# Nanobody designs against a Bacteroidota type 11 methyltransferase

A cysteine, set in a lysine-rich helix next to a strand, marks the binding site on this target, a type 11 methyltransferase from Bacteroidota. The sequence may be only one domain of the protein. Nothing was measured in the lab: a model computed both the structures and the outcomes.

Target: MKTVEIFKTDVRDEKNACKIIKFLLAKYNNVYKINFDLEDEDNILRVEANRTEIKIRDIIQTVVGLGYRCERIK

Starting nanobody: QVQLQESGGGSVQAGGSLKLSCAASGRTTIIFAMGWFRQAPGQDREFVATIDYDGDTDYADSVKGRFTISRDNAKNTGYLQMNSLKPEDTAVYYCAAAVGHRIGRGGPDDYWGQGTQVTVSS

Each chain is numbered sequentially, without an antibody numbering scheme. In the starting model, the binder's I30, F32, Y53 and D54 met the target helix carrying E14, C18, I21, K22 and L25. The binder's CDR3 loop met the target strand at K33, I34 and N35. A script chose the swaps, applying each set to the best design so far.

## 1. I30L and R102P

The predicted interaction with the target suffered. In CDR1, I30 had rested against the target's E14, A17, C18 and I21, and in CDR3, R102 had hydrogen-bonded to the target's N30. The variant could not be placed reliably. Leucine branches differently from isoleucine, and proline restricts the backbone and cannot donate that bond, so either swap could have been responsible.

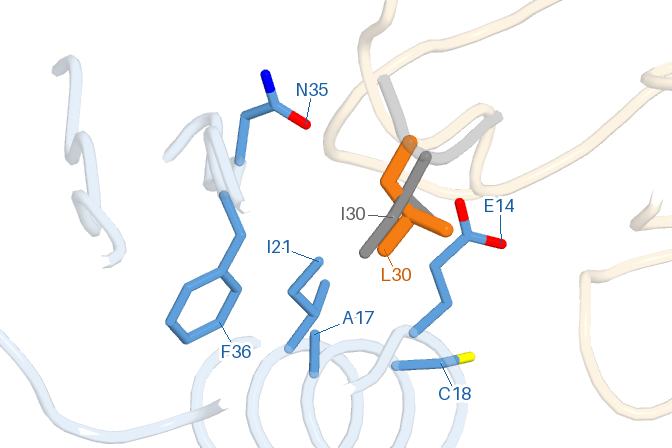
I30L near target E14, A17, C18 and I21, with the old side chain gray, the new one orange and target residues blue. Only one of the repeated predictions is pictured each time, with dashes for its possible hydrogen bonds; the text goes by what most predictions agree on, which may be fewer bonds.

## 2. D109N and D110G

In simulations of the complex, this variant was predicted to bind less favorably than the starting design. Binder D110 had formed a salt bridge with target K33, while its CDR3 neighbor D109 had no stable contact. No dependable pose emerged. Removing both negative charges near a lysine was a plausible cause, as was the extra flexibility of glycine.

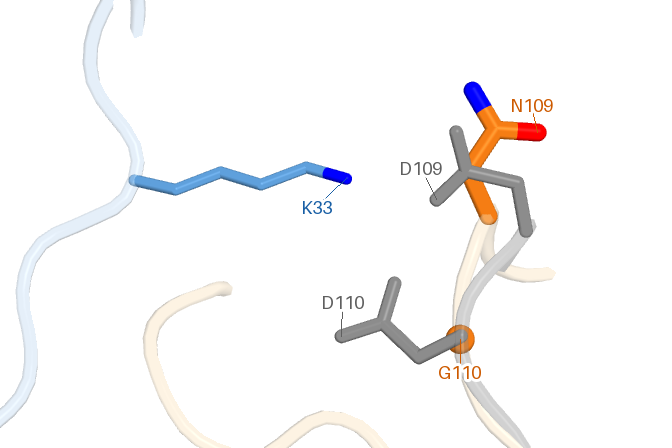
D110G and D109N with target K33, the variant laid onto the earlier pose.

## 3. R27K and T29W

This mutant looked like a wash in the predictions. Neither arginine nor lysine at binder position 27 held a contact. T29 had only grazed target F36, whereas tryptophan spread across N35, F36, D37 and R46, and binder I30 gained a backbone hydrogen bond to N35. The strands evidently had room for a large ring, but the added contact brought no net gain, and the starting design was kept.

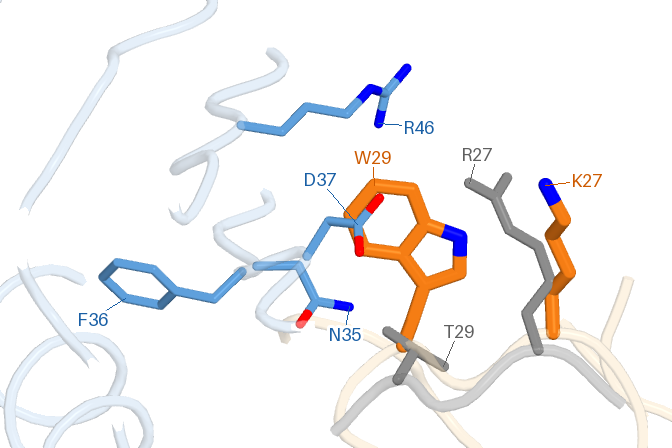
T29W and R27K with target N35, F36, D37 and R46.

## 4. F32H and R102L

Predicted affinity was lower than for the starting design. Binder F32 had lain against target I21, K22 and L25, a largely nonpolar patch of the helix, and R102 had bonded to target N30. The model found no convincing arrangement for the variant. Histidine is more polar than that patch would be expected to prefer, and leucine cannot make a side-chain hydrogen bond.

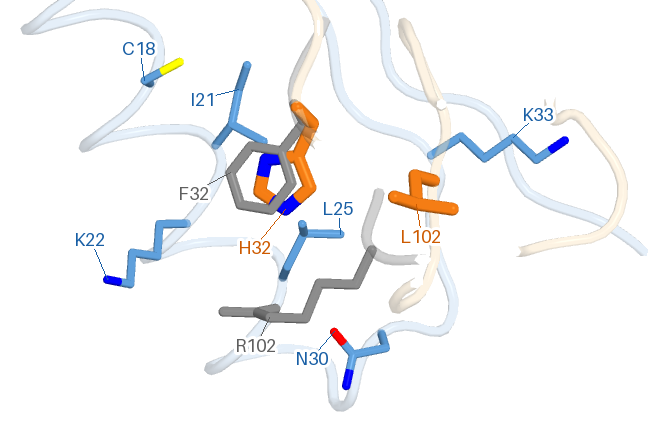
F32H and R102L near target I21, K22, L25 and N30, the variant laid onto the earlier pose.

## 5. T29Y

Carrying T29Y alone, the binder was impaired in predicted binding. A threonine that just brushed target F36 became a much larger aromatic residue, and the pose became uncertain. Size alone was a poor explanation, since tryptophan had been accommodated in design 3, albeit alongside R27K. The contacts did not explain the loss.

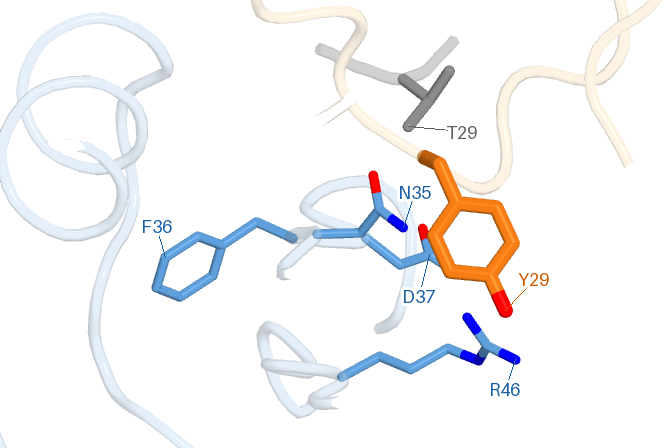
T29Y beside target N35, F36, D37 and R46.

## 6. T28V and G100Y

Against the target, this variant was predicted to perform worse than the starting design. Binder T28 had touched and hydrogen-bonded to target E39, and G100 had paired backbone to backbone with target I34. No reliable pose was found. Valine lacks threonine's hydroxyl, and a tyrosine might crowd the close approach of the backbones, but the two effects could not be separated.

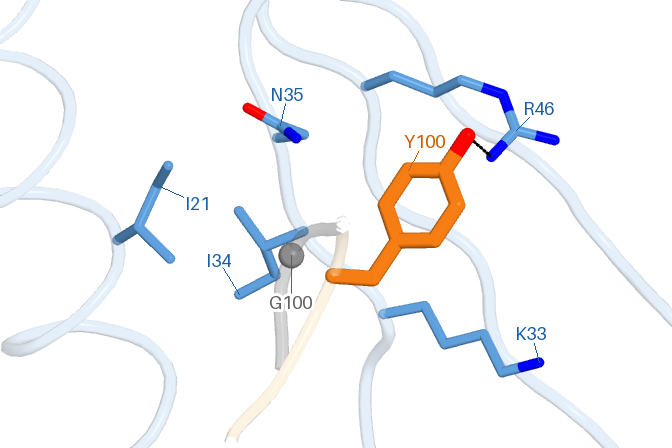
G100Y near target I21, K33, I34 and N35.

## 7. F32L, R102S and D109E

The modelled interaction suffered, and the binder had no well-defined position. The swaps shrank the side chain facing target I21, K22 and L25, shortened the one that had reached target N30, and lengthened an acid with no stable partner. Lost reach may have mattered, though no single swap could be blamed.

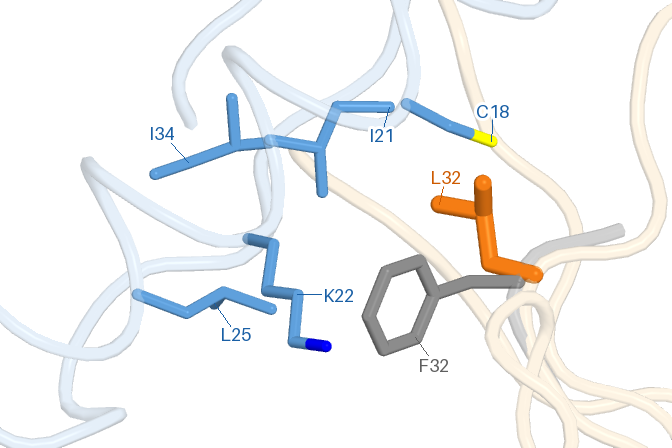
F32L near target I21, K22 and L25, the variant laid onto the earlier pose.

## 8. T29Y and F32L

In simulations, this variant was predicted to bind more favorably than the starting design and became the best design so far. Where T29 had grazed target F36, Y29 covered N35, F36, D37 and R46. L32 kept contact with target I21 but gave up K22 and L25. Binder I30 and V99 both gained backbone hydrogen bonds to target N35, although V99 no longer packed against it.

T29Y had lost on its own, so its value depended on F32L. Perhaps the smaller residue on the helix let CDR1 settle against the strand. F32L was never tested alone.

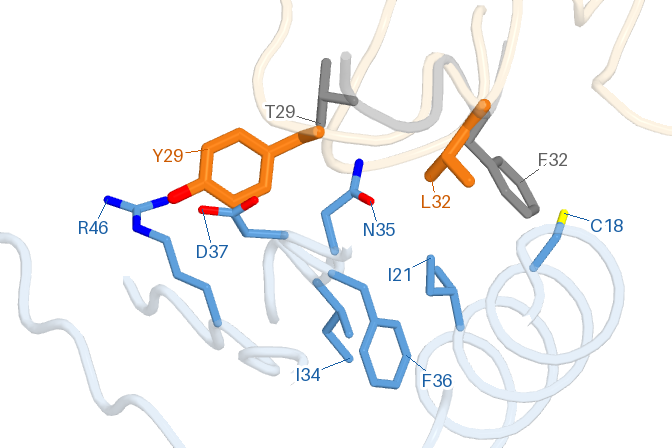
F32L and T29Y with target I21, N35, F36, D37 and R46.

## 9. V99S, R105Q and P108A

This mutant looked like a large improvement in the model, and all three CDR3 swaps were carried forward. S99 kept valine's backbone bond to target N35. Q105 lay against target K33, where arginine had made no lasting contact, and position 108 stayed off the target. Elsewhere, binder I30 gained contact with target C18, L32 with N35, and H101 with L25.

Removing a positive charge near a lysine may have eased repulsion, and losing the proline may have let the loop relax. The credit belonged to the set.

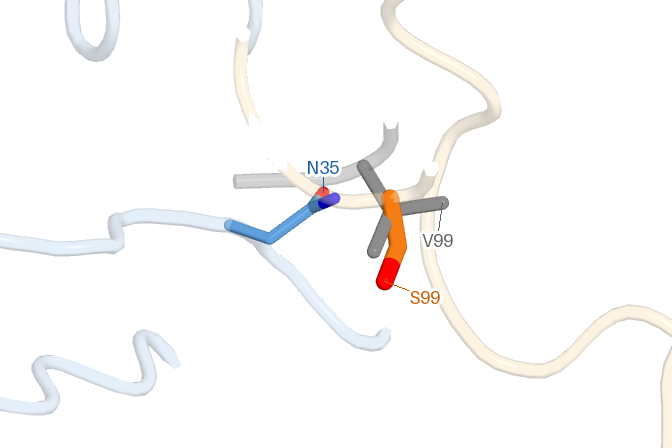
V99S beside target N35.

## 10. D54E and S99V

Predicted affinity was far lower than for design 9. In CDR2, E54 kept the salt bridge to target K22 but lost aspartate's close packing against it. V99 kept the backbone bond to target N35. Binder I30 traded target C18 for A17, and L32 lost N35. With those polar links intact, a poorer fit seemed the likelier cause, whether from the longer acid or the restored valine.

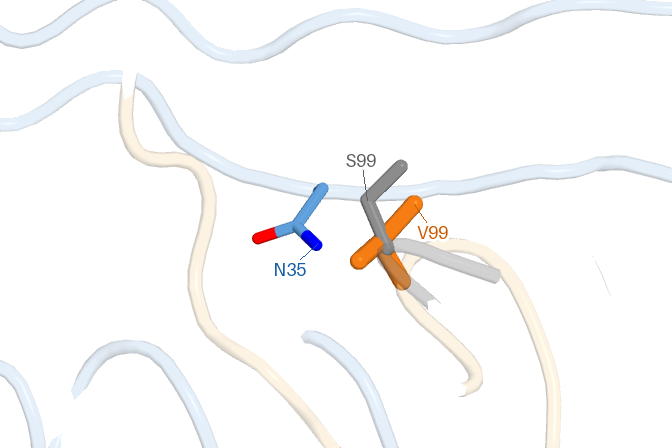
S99V beside target N35.

## 11. R27S, Y29N and Q105E

With these swaps, the binder was severely impaired in predicted binding and could not be placed with confidence. In design 9, binder R27 formed a salt bridge with target E14, Y29 covered the strand surface around N35, and Q105 touched K33. Serine removed the charge and asparagine the ring. Glutamate might have suited K33, but any benefit was hidden.

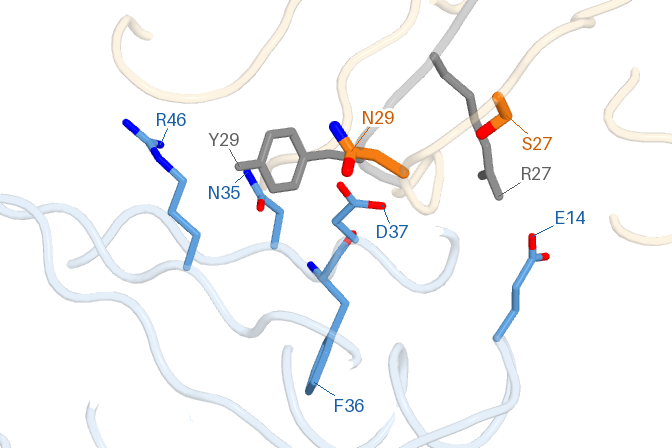
Y29N and R27S with target E14, N35, F36, D37 and R46.

## 12. R27Y, T28L and S99R

This variant was predicted to perform far worse than the best design so far, with no trustworthy pose. Tyrosine could not replace R27's salt bridge to target E14. Leucine put a nonpolar group where T28 had touched target D37. Arginine added bulk and positive charge where S99 bonded to target N35, not far from K33. Each was a plausible liability.

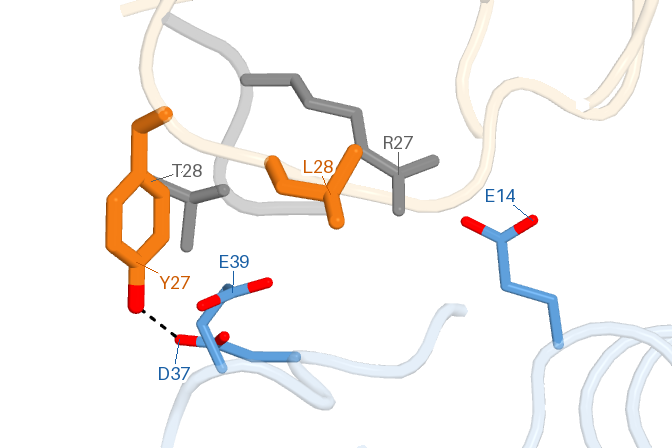
T28L and R27Y with target E14, D37 and E39.

## 13. Y29H, Y53F and H101L

The computed interaction suffered badly, and the pose was unresolved. Histidine offered a smaller ring to the strand surface that Y29 had covered. Binder Y53 had touched target E14 and C18 and hydrogen-bonded to E14, and phenylalanine lacks its hydroxyl. Leucine seemed a reasonable replacement for H101 against target L25, but could not be judged in this company.

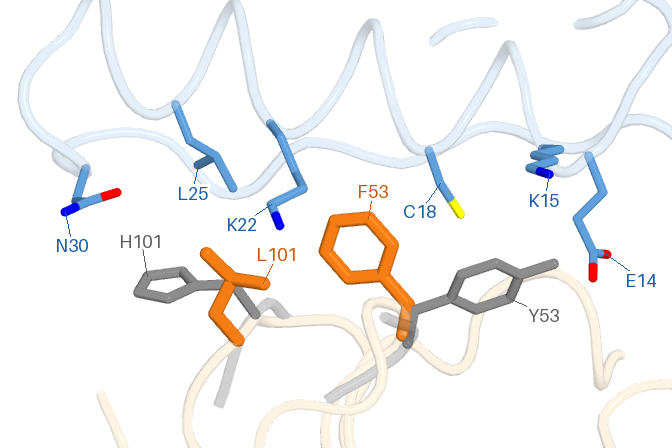
H101L and Y53F near target E14, C18 and L25, the variant laid onto the earlier pose.

## 14. A33E

In simulations, this variant was predicted to bind more favorably than design 9 and became the best design so far. Neither alanine nor glutamate at this CDR1 position held a target contact, but the pose shifted. Binder L32 gained target K22, D54 gained a salt bridge to K19, and G100 regained its backbone pairing with I34. In exchange, binder T28 lost target D37, Y29 lost R46, and I30 lost C18.

The effect of this single swap appeared indirect. The added negative charge may have suited the lysine-rich helix, or the larger side chain may have repositioned the loops.

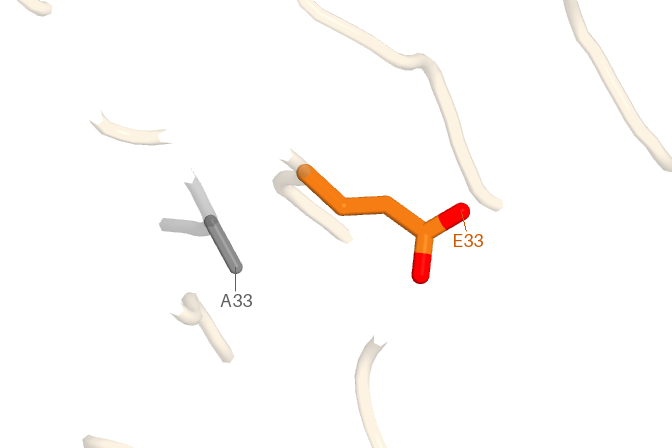
A33E, with no target residue close enough to be drawn.

## 15. Y29S and S99A

This mutant looked like a large step backward from design 14 in the predictions. Y29 had covered target N35, F36 and D37, but serine reached only N35. S99 had grazed target K33 and N35, and alanine grazed only N35. Binder R27 lost its salt bridge to target E14, while D109 gained contact with K33. Losing the ring probably loosened CDR1, though S99A may have contributed.

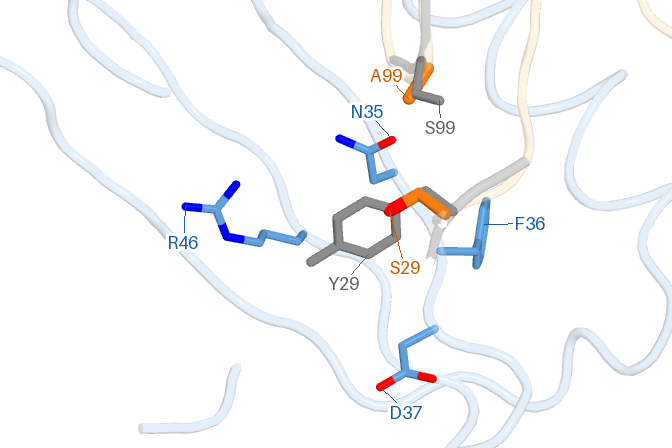
Y29S and S99A with target N35, F36, D37 and R46.

## 16. L32D, Y53L and D54E

Predicted affinity was far lower than for design 14, and no credible pose remained. All three swaps faced the target helix. Aspartate put a charge where L32 had met I21 and K22, leucine removed Y53's ring and its means of bonding to E14, and glutamate lengthened the acid that had bridged K19 and K22. Burying a charge against isoleucine would be expected to be costly.

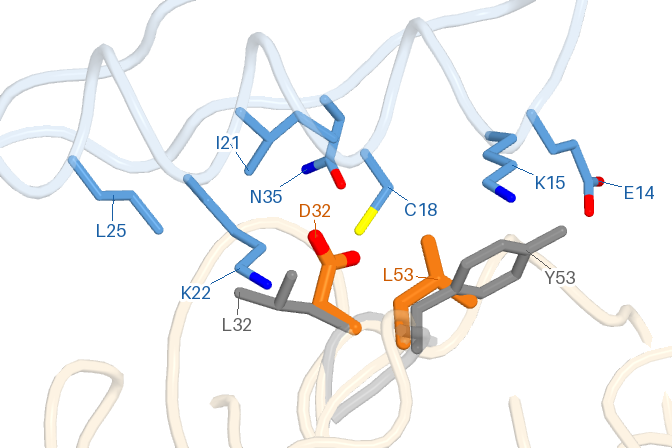
Y53L and L32D near target E14, C18, I21 and K22, the variant laid onto the earlier pose.

## 17. Y29F, D54E and G100S

Carrying these conservative swaps, the binder was greatly impaired in predicted binding. F29 touched only target N35, losing F36 and D37. E54 kept the bridge to target K22 but lost K19. S100 touched target K33 but lacked glycine's backbone bonds to I34 and N35.

Binder I30 and S99 gained backbone bonds to N35, while L32, D56 and the like-charged R102 all lost contact with target K22. The pattern suggested a rearranged interface that no one swap could be shown to explain.

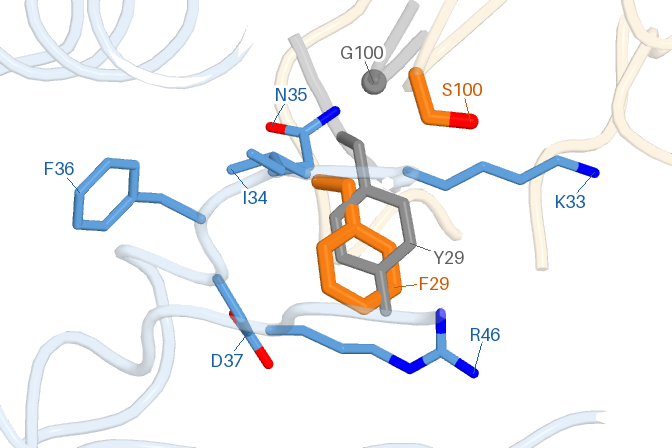
G100S and Y29F with target K33, I34, N35, F36 and D37.

## 18. R27K, Y53F and R102F

Against the target, this variant was predicted to perform far worse than design 14, and its placement was unreliable. Binder R27 and Y53 had both bonded to target E14. Lysine kept the charge with shorter reach, and phenylalanine dropped the hydroxyl. R102F removed a positive charge close to target K22, but any relief may have been outweighed by a weaker hold on E14.

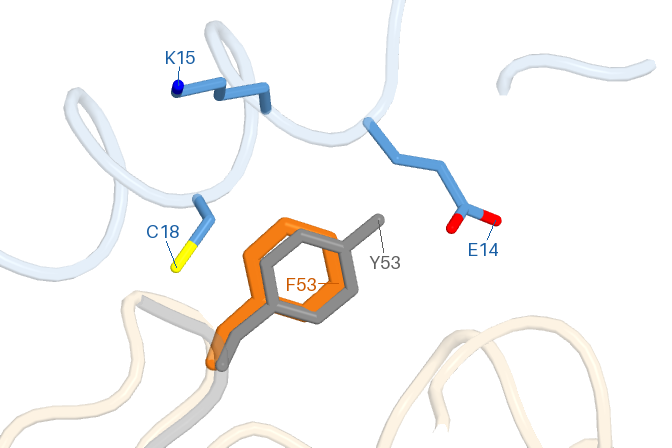
Y53F near target E14, K15 and C18, the variant laid onto the earlier pose.

## 19. Y29P and S99V

The predicted interaction suffered heavily. Proline kept none of Y29's contacts with target N35, F36 and D37. V99 sat more firmly against N35 than serine had, but binder G100 lost its backbone bond to N35, and R27 lost its bridge to target E14. As in design 15, replacing the ring and altering position 99 coincided with a CDR1 that had let go of E14.

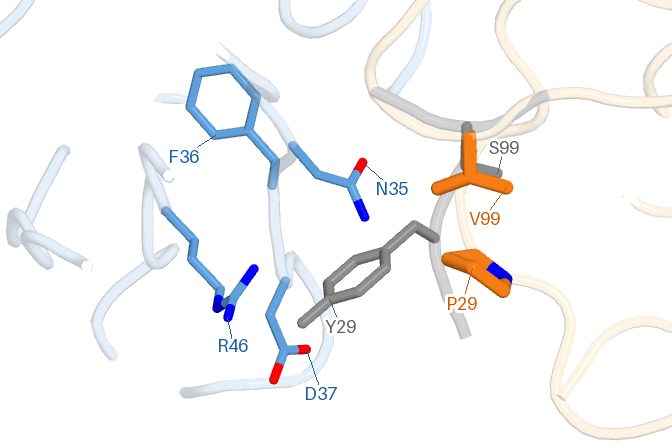
Y29P and S99V with target N35, F36, D37 and R46.

## What the predictions favor

Design 14 was the best overall, carrying T29Y, F32L, A33E, V99S, R105Q and P108A. It was predicted to bind far better than the start, with a confidently modelled interface.

Final nanobody: QVQLQESGGGSVQAGGSLKLSCAASGRTYIILEMGWFRQAPGQDREFVATIDYDGDTDYADSVKGRFTISRDNAKNTGYLQMNSLKPEDTAVYYCAAASGHRIGQGGADDYWGQGTQVTVSS

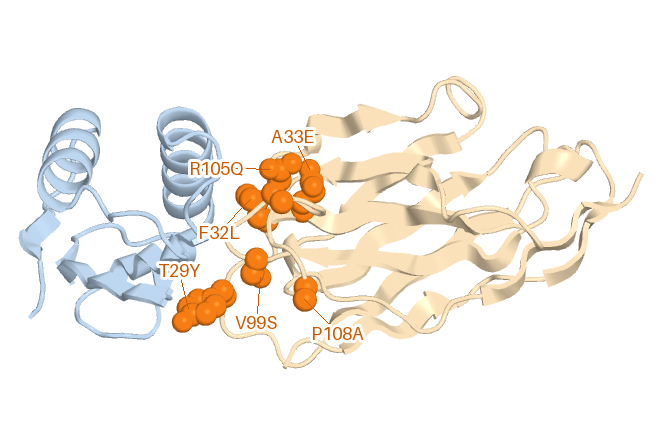
The final complex, with the target pale blue, the binder pale orange and the side chains that differ from the start as orange spheres.

On the target helix, the predictions favored acids facing the lysines: binder D52, D54 and D56 all bridged K22, and D54 also reached K19. Target E14 took a salt bridge from binder R27, a hydrogen bond from Y53 and contact from I30, with Y53 also covering C18. Target I21 suited a nonpolar partner, binder L32. Glutamate at binder position 33 helped without touching the target.

On the target strand, the predictions favored tyrosine at binder position 29 across N35, F36 and D37, when paired with L32. Glycine at 100 allowed backbone bonds to I34 and N35, and binder D109 supplied an acid for target K33. S99, A108 and Q105, which ended up against target N30, were favored as a group.

The predictions argued against replacing the binder's Y29, Y53 or G100, lengthening D54, putting a polar residue at 32, or giving up the arginine that reached target E14. Those swaps always came with others, so each caution is provisional. Even conservative replacements deserve care, since the favored design appeared to need a close fit to helix and strand at once.